# Tuning a minibinder against a Gcp-like protein

The target is a Gcp-like domain-containing protein from Mycoplasmatota, and the binder is a 63-residue, three-helix minibinder.

Target sequence: MKLFLDTSNDDFVIALFDNNFNKLNYHIIKNQPKKVPLIPQYVQKILIENNIKINDINDFYINLGPGFFTGVRISLVFVRTIALMTNANIHTISSMQILAKQNPSKKAFSINAAGGKVYKYFTNDNIFSIENIKIEQLENQEIDFINYENLIENFQEYSSLFTTQKDLMNIEPYYIKSPQIGVKK

Starting binder: SLYEVFKKRASKIKKNGSGLTLYTILKLMYALAKEEFKDEDDEDIKEFLEALKEAIKEEKKKQ

The site is mostly helical and largely hydrophobic. Target residues Ile74, Val77, Phe78, Thr81, Ile82 and Met85 form its middle, with Pro40 and Ile54 nearby, while Lys34, Gln44 and Arg73 offer polar partners. The structures and binding outcomes described here all come from computation rather than experiment. Each mutant is built on the running best, initially the starting binder, and compared with it.

## p.Leu2Val/p.Ala10Met/p.Ala33Gly

Binding-wise, this mutant is predicted to be essentially unchanged. Binder Met10 rests against target Met85, as the alanine did, and binder positions 2 and 33 stay at the fringe of the interface. Binder Ile25 and Ile45 pick up contacts, while Phe6 and Ile13 let go of target Met85. The starting binder remains the running best.

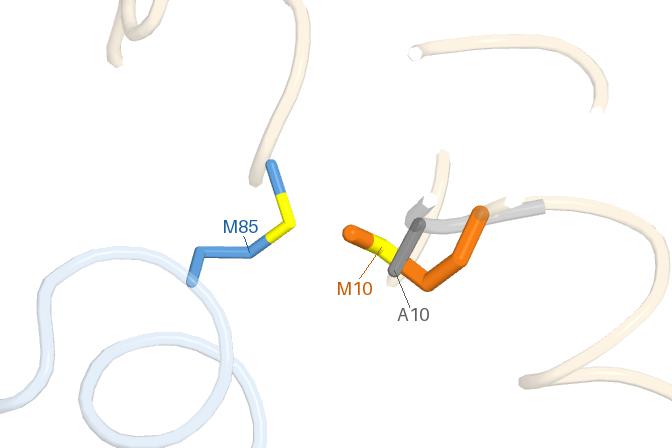
The p.Ala10Met substitution beside target Met85, with the old side chain gray, the new one orange and the target blue. Only one of the repeated predictions is pictured each time, with dashes for its possible hydrogen bonds; the text counts only contacts that most of the models share.

## p.Lys14Trp/p.Thr21Trp

Introduced into the binder, this pair lowers predicted affinity. Both original residues only graze the target, whereas Trp14 lies against target Met85 and Trp21 against target Leu47 and Ile54. However, the binder shifts, and its Ile13, Leu20 and Leu22 lose their original partners. Accommodating the bulky rings may cost more than their packing returns.

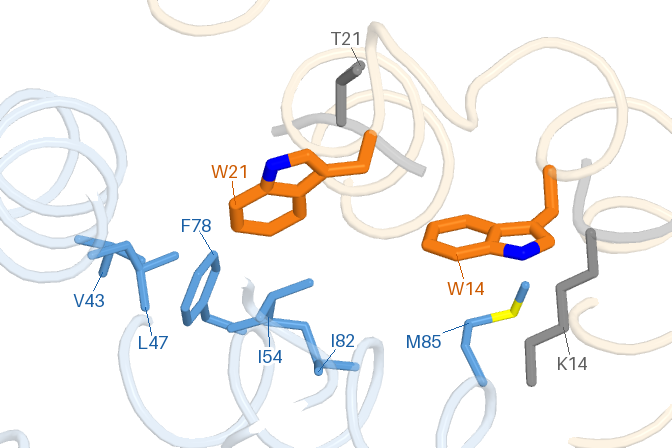
Substitutions p.Lys14Trp/p.Thr21Trp near target Leu47, Ile54 and Met85, with the old binder overlaid on the new pose.

## p.Met29Gln/p.Ala55Asp/p.Glu58Asp

In the modelled complex, this is a strongly affinity-reducing change. Binder Met29 sits against target Phe78, Thr81 and Ile82; glutamine hydrogen-bonds to the Phe78 backbone but gives up Ile82. In binder helix 3, Asp55 loses the alanine's backbone hydrogen bond to target Gln44, and position 58 loses a marginal contact. Placing a polar amide in a hydrophobic patch is a plausible cost, though it cannot be separated from the other substitutions.

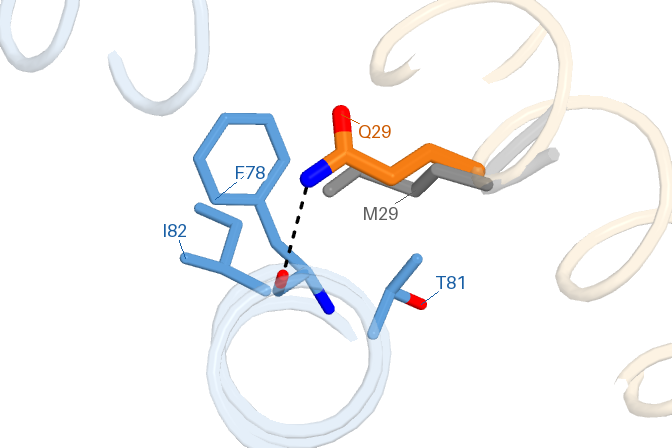
Binder p.Met29Gln with target Phe78, Thr81 and Ile82.

## p.Tyr3Glu/p.Leu28Val/p.Leu32Met

The predicted effect on binding is positive, and all three substitutions enter the running best. In binder helix 2, Val28 keeps the leucine's contacts with target Thr81 and Met85, while Met32 trades packing against target Thr81 for lighter, more scattered touches. Binder Glu3 only brushes target Met169, where the tyrosine sat firmly. Binder Ile25 gains target Ile54, but other contacts disappear, so the contacts do not clearly explain the improvement.

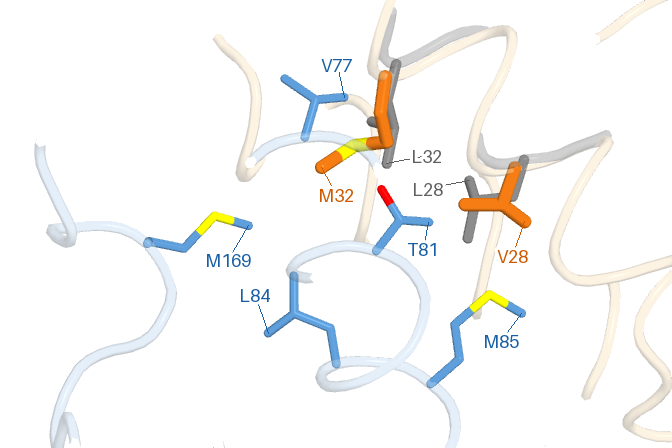
Binder p.Leu28Val/p.Leu32Met with target Val77, Thr81, Leu84, Met85 and Met169.

## p.Ala10Tyr/p.Leu20Ile

These substitutions are predicted to make the design bind better, and both are carried forward. In helix 1, binder Ala10 has no steady contact at this stage, whereas tyrosine reaches target Met85. In the following loop, binder Ile20 keeps target Met85, drops target Thr86 and adds a backbone hydrogen bond to target Asn55. Aromatic rings pair well with methionine, and a beta-branched residue may steady the loop, so either could contribute.

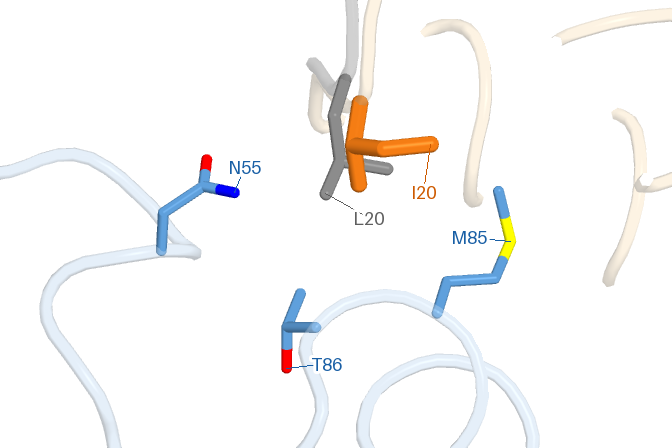
Binder p.Leu20Ile with target Asn55, Met85 and Thr86.

## p.Tyr10Ile/p.Glu59Phe

In terms of predicted binding, this mutant is impaired. Binder Ile10 still meets target Met85, but Phe59 in helix 3 can only lean on target Gln44, where glutamate made a hydrogen bond. The bond from binder Ile20 to target Asn55 also goes. These polar losses may be responsible, as may removing the tyrosine ring.

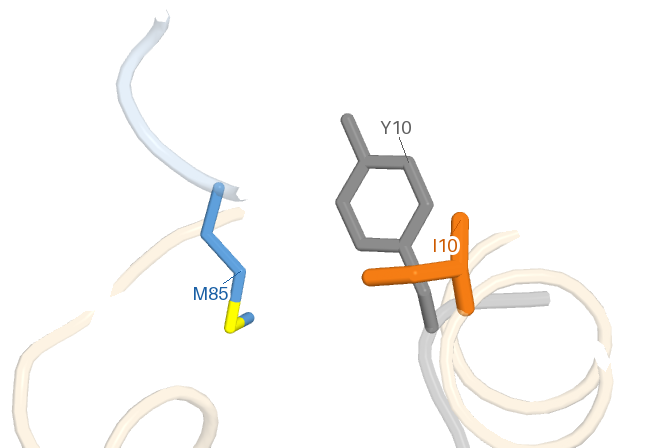
Binder p.Tyr10Ile next to target Met85.

## p.Leu2Ala/p.Phe6Leu/p.Ile20Asp

Together, these substitutions leave computed affinity severely compromised. Binder Asp20 loses both the packing against target Met85 and the backbone bond to target Asn55. In helix 1, Leu6 keeps target Leu84 and Met85 but not Met169, and Ala2 loses the leucine's faint contacts. A carboxylate probably suits this hydrophobic patch poorly, although trimming helix 1 may also hurt.

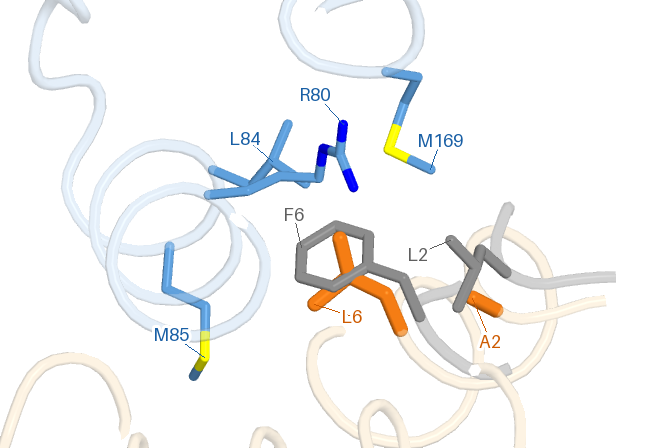
Binder p.Leu2Ala/p.Phe6Leu with target Arg80, Leu84, Met85 and Met169.

## p.Glu3Trp/p.Met32Tyr/p.Asp42Thr

For the complex, this is expected to be an affinity-reducing change. Light contacts become firmer: binder Trp3 settles on target Leu84 and Met169, and Tyr32 meets target Val77 and hydrogen-bonds to target Arg80. Meanwhile, binder loop position 42 slips away from target Thr70, and binder Phe48 loses target Pro40. The cause is unclear, but added contacts evidently do not guarantee a better design.

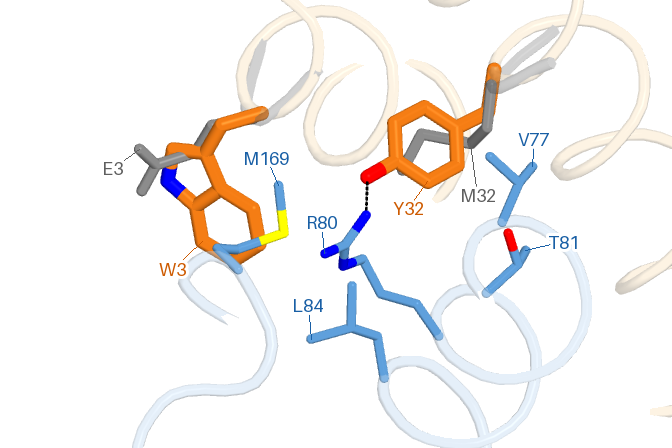
Binder p.Glu3Trp/p.Met32Tyr with target Val77, Arg80, Leu84 and Met169.

## p.Leu22Trp/p.Glu58Tyr

The computed effect on binding is roughly neutral, so neither substitution is kept. Binder Leu22 in helix 2 contacts target Ile54; tryptophan adds target Val43, Phe78 and Ile82, plus a hydrogen bond to target Gln44. Binder Tyr58 finds no lasting partner where glutamate had a weak one. Binder Ile20 loses its bond to target Asn55, perhaps offsetting the gains.

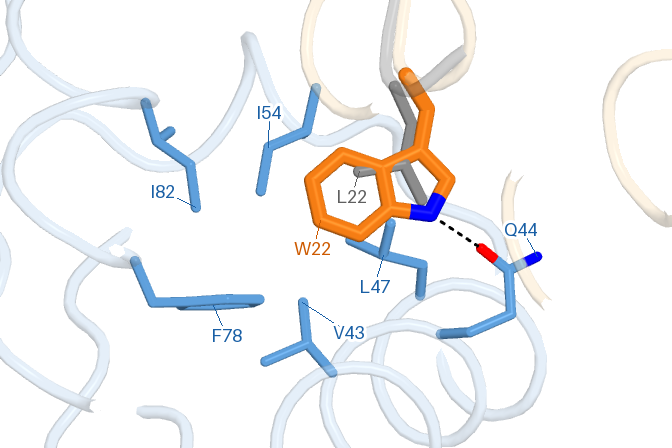
Binder p.Leu22Trp among target Val43, Gln44, Ile54, Phe78 and Ile82.

## p.Phe37Met/p.Ile45Phe

With this pair, the design is predicted to bind about as before, and the running best stands. Binder Phe37 covers target Arg73, Ile74 and Val77, whereas methionine retains only Arg73. Binder position 45, now phenylalanine, switches from target Thr70 to Ile74, so a ring from helix 3 may replace the one removed from helix 2. New hydrogen bonds from binder Glu36 and Asp42 could also compensate.

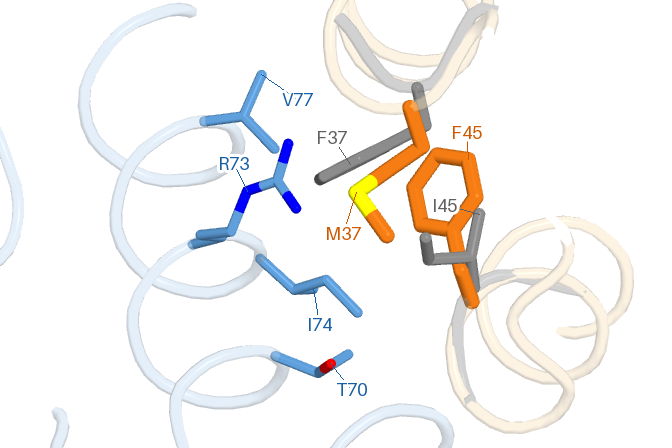
Binder p.Phe37Met/p.Ile45Phe with target Thr70, Arg73, Ile74 and Val77.

## p.Tyr10Arg/p.Met29Leu/p.Glu47Asp

Modelled binding is about unchanged, and the mutant is set aside. Each replacement preserves much of its predecessor's role, which may explain the tolerance. Binder Arg10 still lies against target Met85, and Asp47 keeps the salt bridge to target Lys34. Binder Leu29 holds target Phe78 and Thr81 but loses Ile82. Glutamine lost that contact too, suggesting that hydrophobic character matters more here than reach.

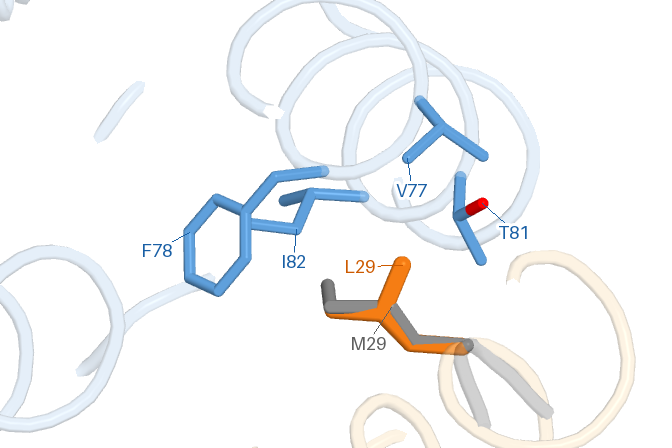
Binder p.Met29Leu with target Val77, Phe78, Thr81 and Ile82.

## p.Glu40Gln/p.Leu52Met/p.Glu59Asp

Placed in the binder, these conservative-looking substitutions give a much lower predicted affinity. Binder loop residue 40 exchanges its salt bridge with target Arg73 for a hydrogen bond, and the shorter Asp59 no longer hydrogen-bonds to target Gln44. Binder Met52 keeps target Pro40 and adds target Phe78. The weakened polar contacts are the likeliest explanation, though neither is tested alone.

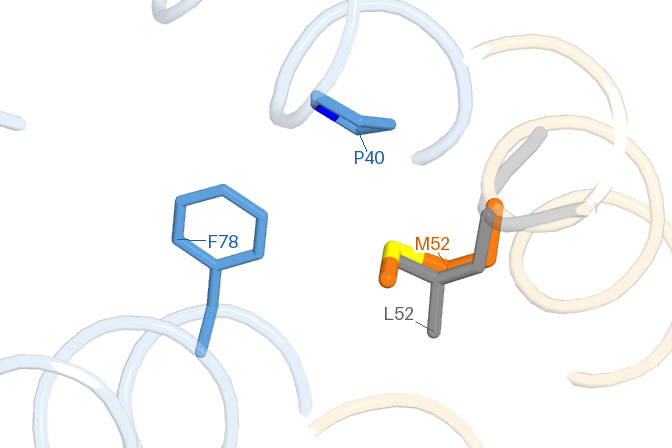
Binder p.Leu52Met with target Pro40 and Phe78.

## p.Ile20Leu/p.Val28Leu

The effect of restoring these starting leucines on predicted binding is negative. Binder Leu28 contacts target Thr81 and Met85 just as valine does. Binder Leu20 keeps target Met85 but loses the backbone bond to target Asn55. At least one of the beta-branched residues therefore seems to help, with the visible difference at position 20.

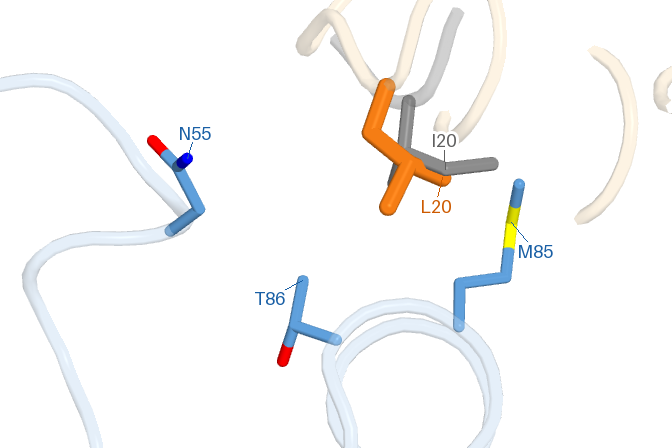
Binder p.Ile20Leu with target Asn55, Met85 and Thr86.

## p.Leu2Tyr/p.Phe37Asp

In the computed complex, this change sharply reduces affinity. Binder Tyr2 firms up the leucine's glancing contacts with target Arg80 and Met169, but Asp37 abandons target Arg73, Ile74 and Val77. Binder Glu36, Asp44 and Phe48 also lose packing, despite new polar contacts nearby. Unlike the earlier methionine mutant, this one supplies no replacement ring and probably leaves the hydrophobic patch poorly covered.

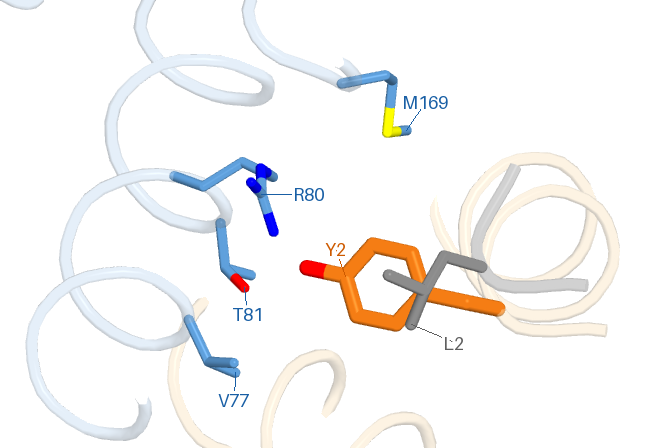
Binder p.Leu2Tyr with target Val77, Arg80, Thr81 and Met169.

## p.Ile25Phe/p.Phe48Trp

These larger side chains are predicted to make the design bind far worse. Binder Phe25 keeps target Ile82 and Met85 but loses Ile54. Binder Trp48 keeps target Ile74 while trading Pro40 and Phe78 for Val36 and Val77. Binder Ile20, Leu22 and Val28 lose contacts as well, suggesting that the middle of the interface has little room for this extra bulk.

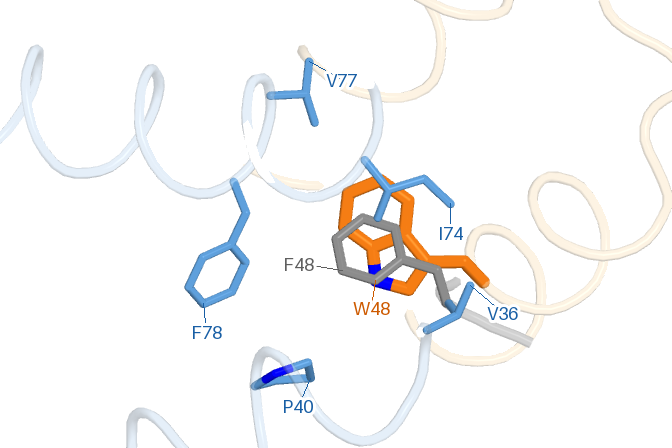
Binder p.Phe48Trp with target Val36, Pro40, Ile74, Val77 and Phe78.

## The final design and what the target wants

The best design overall is p.Tyr3Glu/p.Ala10Tyr/p.Leu20Ile/p.Leu28Val/p.Leu32Met. It is predicted to bind far better than the starting binder, with a confidently modelled interface.

Final binder: SLEEVFKKRYSKIKKNGSGITLYTILKVMYAMAKEEFKDEDDEDIKEFLEALKEAIKEEKKKQ

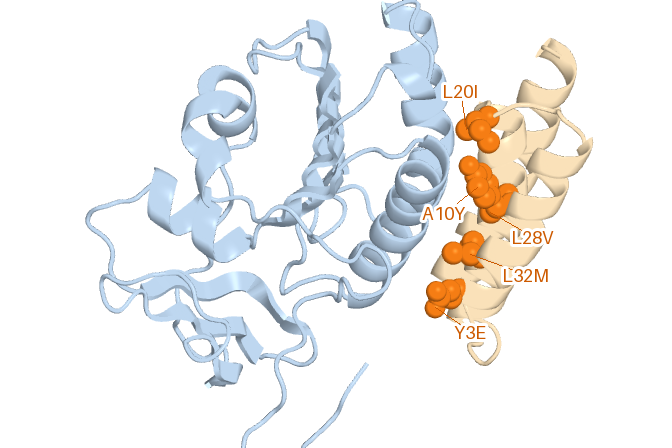
The final complex, with the target pale blue, the binder pale orange and the side chains that differ from the start as orange spheres.

The predictions favor a closely fitted hydrophobic center, with binder Ile25, Val28, Met29 and Phe48 along the target surface from Ile74 to Met85. Leucine appears tolerated at binder position 29. Target Ile74 seems to benefit from another aromatic neighbor, binder Phe37 or possibly Phe45. Around target Met85, the favored binder residues are Phe6, Ile20 and a long side chain at position 10, such as tyrosine or arginine.

At the edges, the predictions favor binder Glu40 facing target Arg73, an acid at position 47 facing target Lys34, and Glu59 reaching target Gln44. They disfavor small charged or polar replacements at binder positions 20, 29 and 37, enlarging positions 25 and 48 together, and peripheral bulk that disturbs existing contacts. Because every mutant combines substitutions, these preferences for individual positions remain inferences.